Client: How does a binder grip exposed hydrophobic side chains surrounded by acidic and polar groups? That is the problem at this site on ClpS, the ATP-dependent Clp protease adaptor protein from Bacteroidota.

The target sequence is: MNTPHIHIYAAVKPEEEHDVDVLTDVQQPWSLIVWNDEVNTFDWVIETLVDVCGHSEEQAEQCALMIHFKGKYAVKNGDYDTLKPMCDAITERGIGATVETVADK

The starting nanobody is: EVQLVESGGGLVQPGGSLTLSCAASGSTSGIIAMAWYRQAPGKKRELVAGISSRGIPLYMDSVKGRFTISRDNAKNSVYLQMNSLRAEDTAVYYCTAHHDDPSGRSFTQYWGQGTLVTVSS

A model of the two together, with the target as the first chain:
């Protein structure tokens, strides 16, 4: 998406010439959302994302920045059965998290 | 306990460049991130860019590719290099510092007084 929020259908985009067997946008319909709060330290959020989600320290720090400044961030996408145990592990550590469909944002 | 002093604002033509600087002093050891916000007349204040104490940057979509945030840990300073400036970048730019409570129970946010950037032909 090159133009945020202002889509006039700006440019000719490649269309798939053939739509056999292609299921678009439904392969990973869930997001693990982590929510900011004023209780958990920045380093604790980073450590949690490394330990629970398997992020590198750099990825976890970038997620923590987004959580801090934007109030929440989708730190991982995937299927529900993969994300729910991660969500539970995060909430057991005292950090707010939800598993939401991509459409619910 | 943290003081922030911005500098580098001014009048510039569309397409021009400016570098904003922000120097932090006081109790700086607990700063986890610093950021730039801006507020144009009649608009809400908005985040522009942030940077963690370890140098990881964050940019809003409106400035990606045009602005670069950096820090000099020895000087407790953060810089915003603004290139390809447009009229919509006209705003008062505020430096912020985000400080952890030593107990881990809250964050404290410090603000500078702001520096005006005007992009006008």
């Amino acid at each position: 998406m090159n133009t945020p929020h202002i889509h006039i259908y700006a440019a000719v985009k490649p269309e798939e010439e053939h739509d056999v067997d292609v299921l678009t946008d439904v392969q990973q319909p869930w997001s693990l959302i982590v929510w900011n709060d004023e209780v958990n330290t920045f380093d604790w959020v980073i450590e949690t994302l490394v330990d629970v989600c398997g992020h590198s320290e750099e990825q976890a720090e970038q997620c923590a920045l987004m959580i801090h400044f934007k109030g929440k961030y989708a730190v991982k996408n995937g299927d529900y059965d993969t994300l729910k145990p991660m969500c539970d592990a995060i909430t057991e550590r005292g950090i707010g998290a939800t598993v939401e469909t991509v459409a619910d944002k | 306990e943290v003081q922030l002093v911005e500098s580098g604002g001014g009048l510039v033509q569309p397409g021009g460049s400016l570098t904003l600087s922000c120097a932090a002093s006081g109790s700086t050891s607990g700063i986890i991130a610093m950021a730039w916000y801006r507020q144009a007349p009649g608009k809400k204040r908005e985040l522009v860019a942030g940077i963690s104490s370890r140098g990881i940057p964050l940019y809003m979509d409106s400035v990606k590719g045009r602005f670069t945030i950096s820090r000099d840990n020895a000087k407790n300073s953060v810089y915003l290099q603004m290139n390809s400036l447009r009229a919509e970048d006209t705003a008062v730019y505020y430096c912020t510092a985000h400080h952890d409570d030593p107990s881990g129970r809250s964050f404290t946010q410090y603000w500078g007084q702001g520096t005006l950037v005007t992009v006008s032909s």

Consultant: It has to cover the greasy surface while giving nearby polar groups partners to replace water. The target's helices present F42, L65, M66, H68 and F69 alongside acidic D43 and E61, and a loop runs from N36 to T41. Numbering is sequential along each chain and follows no antibody scheme. Every structure and effect on binding here is computed, not measured.

Client: Does I56S, in CDR2, make the nanobody less effective at binding?

Consultant: Yes, it is predicted to be less effective. Isoleucine lies against the target's E58, E61, Q62 and L65, and small, polar serine probably cannot cover that surface. The candidate yields no reliable pose, so its contacts are unknown. The starting design stays.

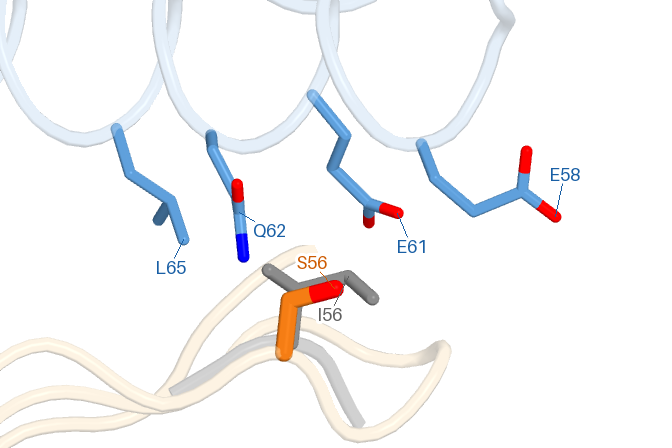
I56S is shown beside target E58, E61, Q62 and L65, with the old side chain gray, the new one orange and target residues blue. The close-ups each come from a single predicted structure, whose polar contacts are dashed; the description keeps to bonds found in a majority of the models.

Client: True or false: with H98R in CDR3, the nanobody no longer binds as well.

Consultant: False; it is predicted to bind better, and H98R is kept. Histidine hydrogen-bonds to target H68 and touches F69. Arginine preserves a bond to H68, rests against target F42 and bonds to the backbone of N40, while binder Q109 also gains a bond to H68. Its longer reach plausibly ties the target's loop and helix together.

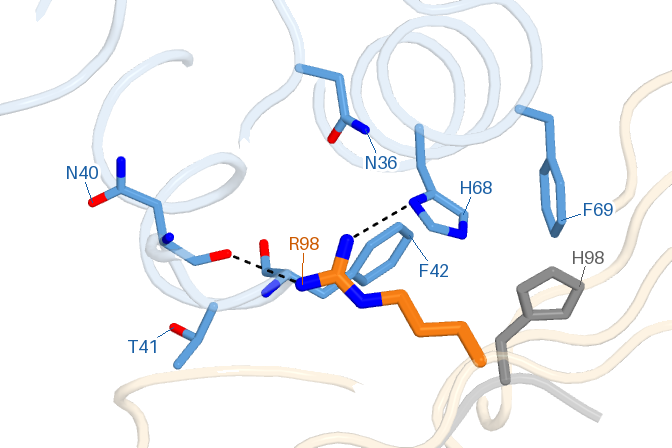
H98R is shown with target N40, F42, H68 and F69.

Client: Would I32V, in CDR1, count as an affinity-maturing mutation?

Consultant: Yes, modelled affinity rises, and valine carries forward. Both side chains touch target F42, but with valine the neighboring binder A33 reaches that ring too. The trim may let the loop settle more comfortably.

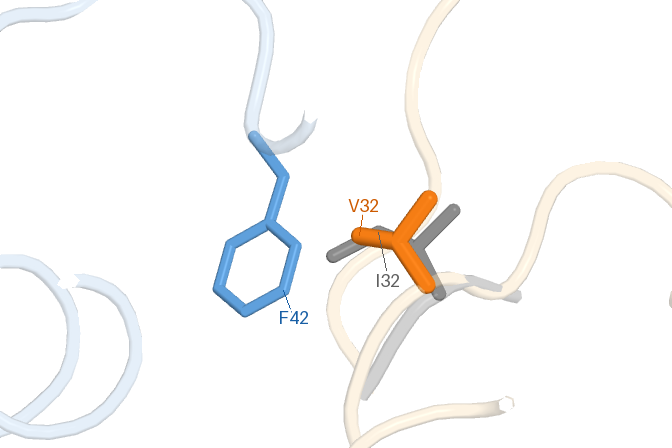
I32V is shown beside target F42.

Client: Does G104F, in CDR3, improve binding, or is it a liability?

Consultant: Neither; it is predicted to be neutral. Glycine only grazes target V39 and T41, and phenylalanine finds no lasting contact, so the ring apparently has nothing to bury. Glycine stays.

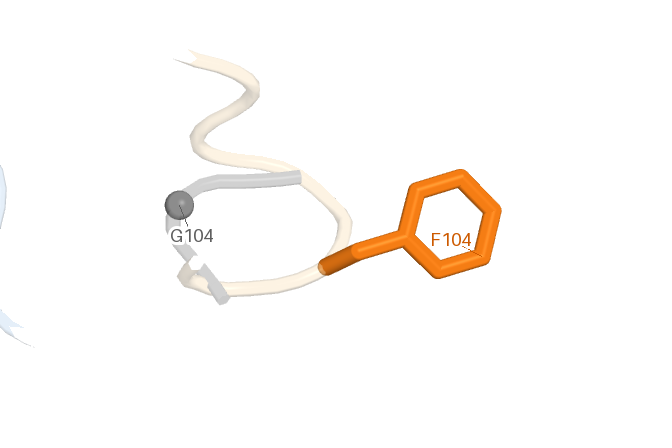
G104F is shown with the old binder laid onto the new pose and no target residue close enough to draw.

Client: Does V32M render the binder less effective?

Consultant: No, it is expected to be about equally effective. Methionine meets target F42 as valine does, and an added contact between binder S52 and target L65 brings no evident benefit. Valine remains.

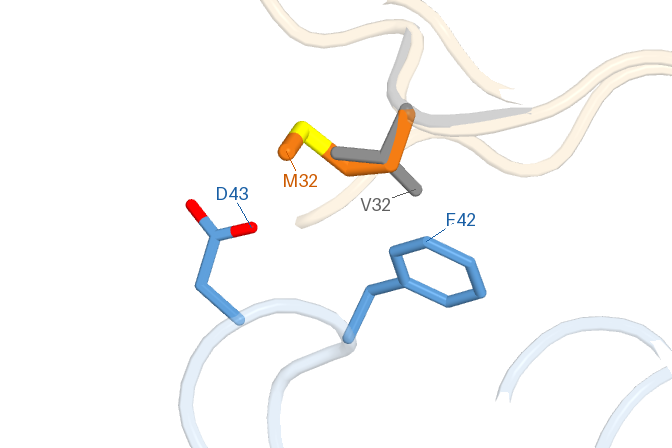
V32M is shown with target F42 and D43.

Client: True or false: with R98A, binding falls below that of the best design so far.

Consultant: True; predicted binding is far weaker, so arginine stays. Alanine still touches target H68, but gives up the hydrogen bonds to H68 and N40 and the contact with F42. Binder D100 also loses its bond to the F42 backbone, suggesting that arginine helps position the rest of CDR3.

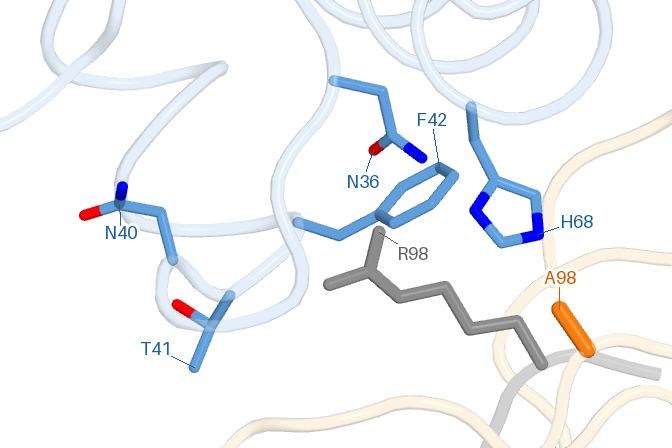
R98A is shown with target N40, T41, F42 and H68.

Client: Would R54K/R98L/F107H, spanning CDR2 and CDR3, mature affinity?

Consultant: No, it erodes computed affinity and is set aside. Lysine keeps the salt bridge to target E61 and adds E57. Histidine at 107 trades contact with target H68 for a bond to the N40 backbone. Leucine touches target F42 and H68 but cannot make arginine's hydrogen bonds. That loss is a plausible cause, though the mutations are not separated here.

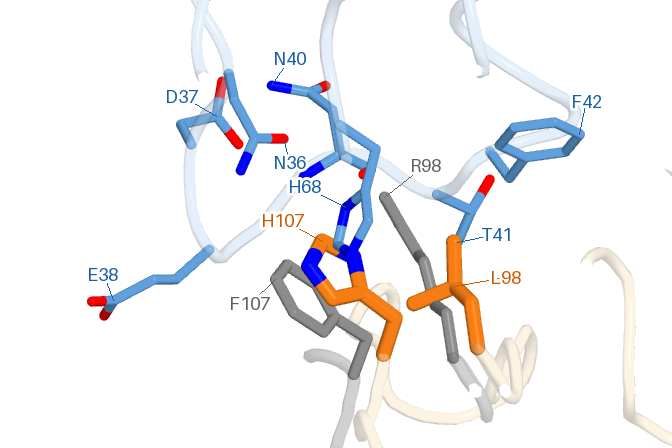
F107H and R98L are shown with target E38, N40, F42 and H68.

Client: Is L58I, in CDR2, an improvement or a liability?

Consultant: It improves predicted binding and is adopted. Leucine contacts target L65 and M66, and isoleucine adds Q62. Elsewhere, binder R54 gains a salt bridge to target E57 and binder M60 meets target K70, although binder P57 loses its backbone bond to Q62. Branching nearer the backbone seems to suit this helix face.

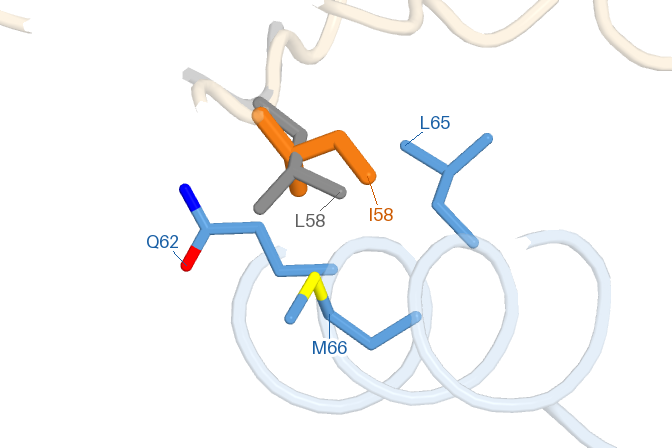
L58I is shown with target Q62, L65 and M66.

Client: Does I51V/R54T/R98S make the binder less effective?

Consultant: Yes, modelled binding weakens, and none of these is kept. Position 51 in CDR2 only brushes target L65 either way. Threonine replaces the salt bridges to target E57 and E61 with a hydrogen bond to E61. Serine bonds to target H68 but misses N40 and F42. Shortening either arginine could account for the decline.

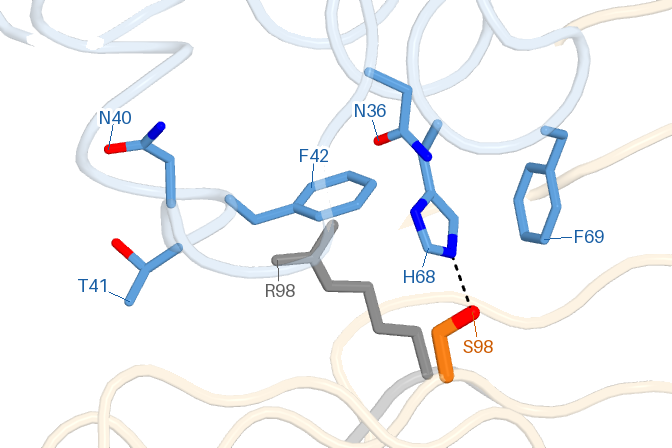
R98S is shown with target N40, F42, H68 and F69.

Client: True or false: with A33V in CDR1, the nanobody binds less well.

Consultant: True, according to the prediction, so alanine stays. Valine keeps target F42 and F69 and adds L65, but the binder's framework Y37 loses its bond to the F69 backbone, and framework L47 loses target K70. The extra bulk may push neighboring contacts apart.

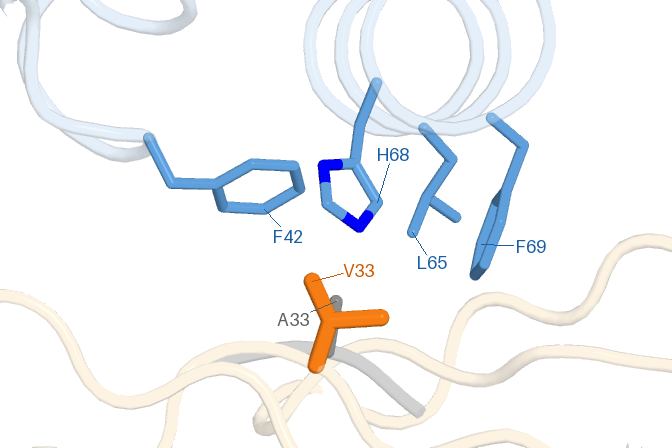
A33V is shown with target F42, L65, H68 and F69.

Client: Would V32F/I58M/F107T be considered affinity-maturing?

Consultant: No, predicted affinity drops sharply, and the candidate is dropped. Phenylalanine at 32 adds target H68, and methionine exchanges target Q62 for F69. Threonine replaces ring contacts on target E38 and H68 with a backbone-to-backbone bond to E38. Binder R98 also loses its bond to target N40. The damage cannot be assigned to any one mutation.

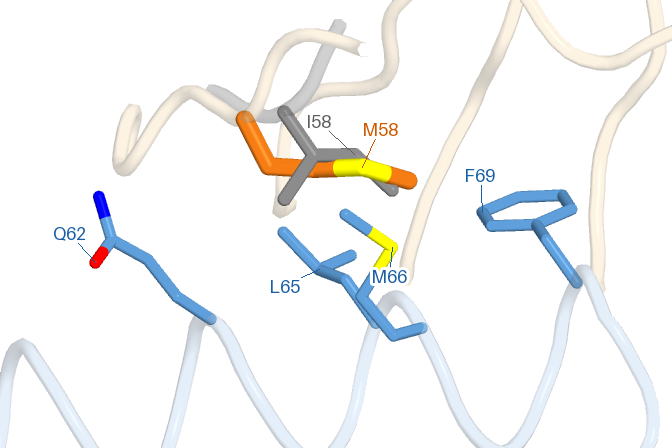
I58M is shown with target Q62, L65, M66 and F69.

Client: Does V32L help binding, or is it a liability?

Consultant: It is a predicted liability, so valine remains. Leucine only skims target F42, and binder D100 loses its bond to that residue's backbone. Since methionine is tolerated here, shape probably matters more than size alone.

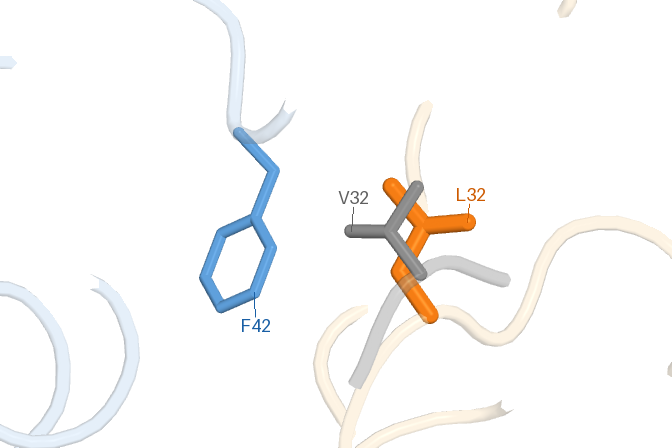
V32L is shown beside target F42.

Client: Does S106Y, in CDR3, leave the binder less effective?

Consultant: No, computed binding is about the same, and serine stays. Serine sits at the fringe of target E38 and V39, and tyrosine hardly reaches E38. Binder R54 loses its bridge to target E57, which suggests that this pairing is dispensable.

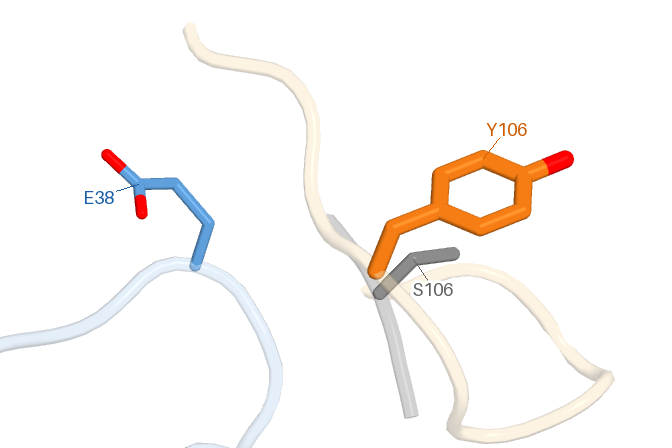
S106Y is shown beside target E38.

Client: True or false: with D100W/G104Y/F107W, all in CDR3, the nanobody no longer matches the best design so far.

Consultant: False; it is predicted to bind better, and all three carry forward. Tryptophan at 107 retains target E38 and H68, adds T41 and F42, and hydrogen-bonds to the N40 backbone. Tryptophan at 100 stays against target T41 but lacks aspartate's bond to the F42 backbone, and tyrosine at 104 has no stable partner. A broad ring with an NH donor makes W107 an appealing explanation, but no candidate isolates it.

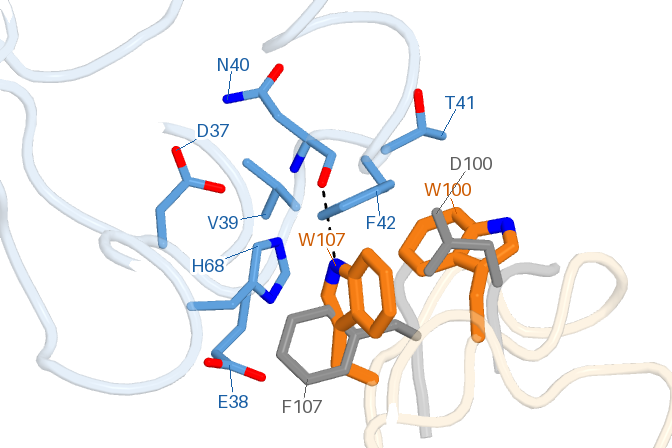
F107W and D100W are shown with target E38, N40, T41, F42 and H68.

Client: Would Q109M, in CDR3, mature affinity?

Consultant: No, expected affinity stays flat, and glutamine is retained. Methionine rests on target F69, which glutamine only grazes, and binder R98 gains packing against target H68. The contacts do not explain why this brings no gain.

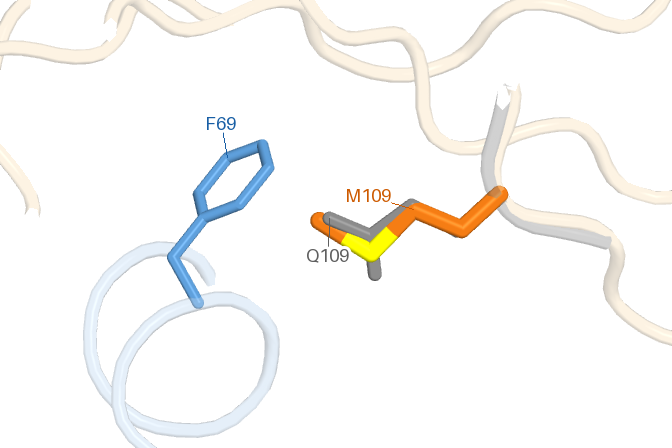
Q109M is shown beside target F69.

Client: Does S52G/I58L/T96N, across CDR2 and CDR3, improve binding or harm it?

Consultant: It is a large liability in the predictions and is not kept. Glycine loses serine's hydrogen bond to target E61 and its close fit against F42, E61 and L65. Leucine gives up target Q62, and asparagine largely lets go of target F69. Binder Y37 loses its bond to F69, and binder R98 its salt bridge to target E38. Undoing the favorable L58I probably contributes, but each mutation's share is unknown.

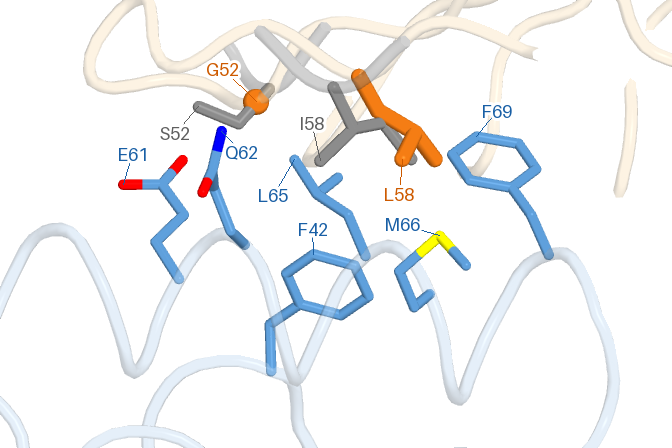
I58L and S52G are shown with target F42, E61, Q62, L65 and M66.

Client: Does S106N render the binder less effective?

Consultant: No, it is modelled as about equally effective, and serine stays. Serine scarcely meets target E38, and asparagine makes no persistent contact, consistent with a position at the edge of the interface.

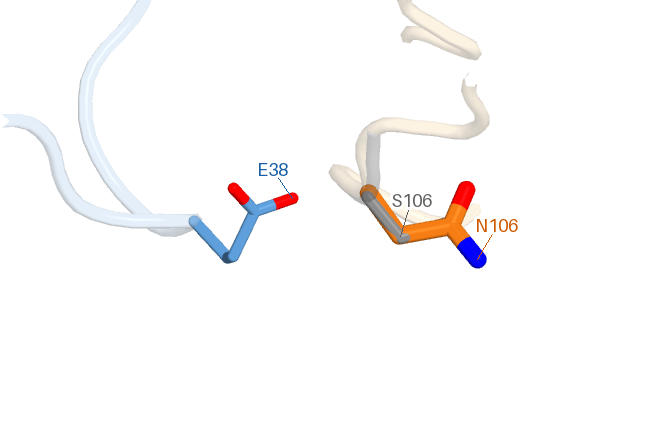
S106N is shown beside target E38.

Client: Which design ranks best overall?

Consultant: The one carrying I32V/L58I/H98R/D100W/G104Y/F107W. It is predicted to bind far better than the start, and its interface is modelled with confidence.

Its sequence is: EVQLVESGGGLVQPGGSLTLSCAASGSTSGIVAMAWYRQAPGKKRELVAGISSRGIPIYMDSVKGRFTISRDNAKNSVYLQMNSLRAEDTAVYYCTARHWDPSYRSWTQYWGQGTLVTVSS

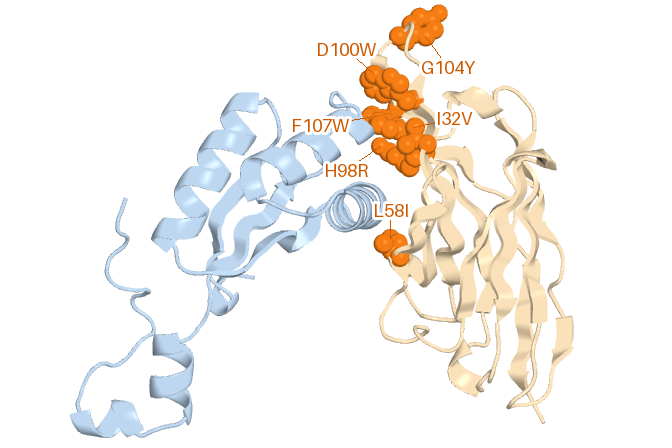
The whole final complex is shown with the target pale blue, the binder pale orange and side chains that differ from the start as orange spheres.

Client: What does this target want from a binder?

Consultant: The predictions favor closely fitted hydrophobic contacts, edged with polar groups long enough to reach their partners. In CDR3, they favor arginine at 98, which in the final model pairs with target E38, bonds to H68 and touches F69. Binder W107 covers the target loop and bonds to its N40 backbone, though its support comes only in combination with W100 and Y104.

On the helices, they favor compact binder V32 and A33 against target F42 and F69, with binder A35, Y37, L47 and T96 also surrounding F69. Isoleucines at binder 56 and 58 cover the target stretch from E58 to M66. Binder S52 and R54 give target E61 a hydrogen bond and a positive charge, although neither is varied alone.

The predictions disfavor shortening binder R98, serine at 56, leucine at 32 or 58, and extra bulk at 33. The single mutations at 104, 106 and 109 make little predicted difference, so added bulk seems useful only where it fits the target without disturbing its neighbors.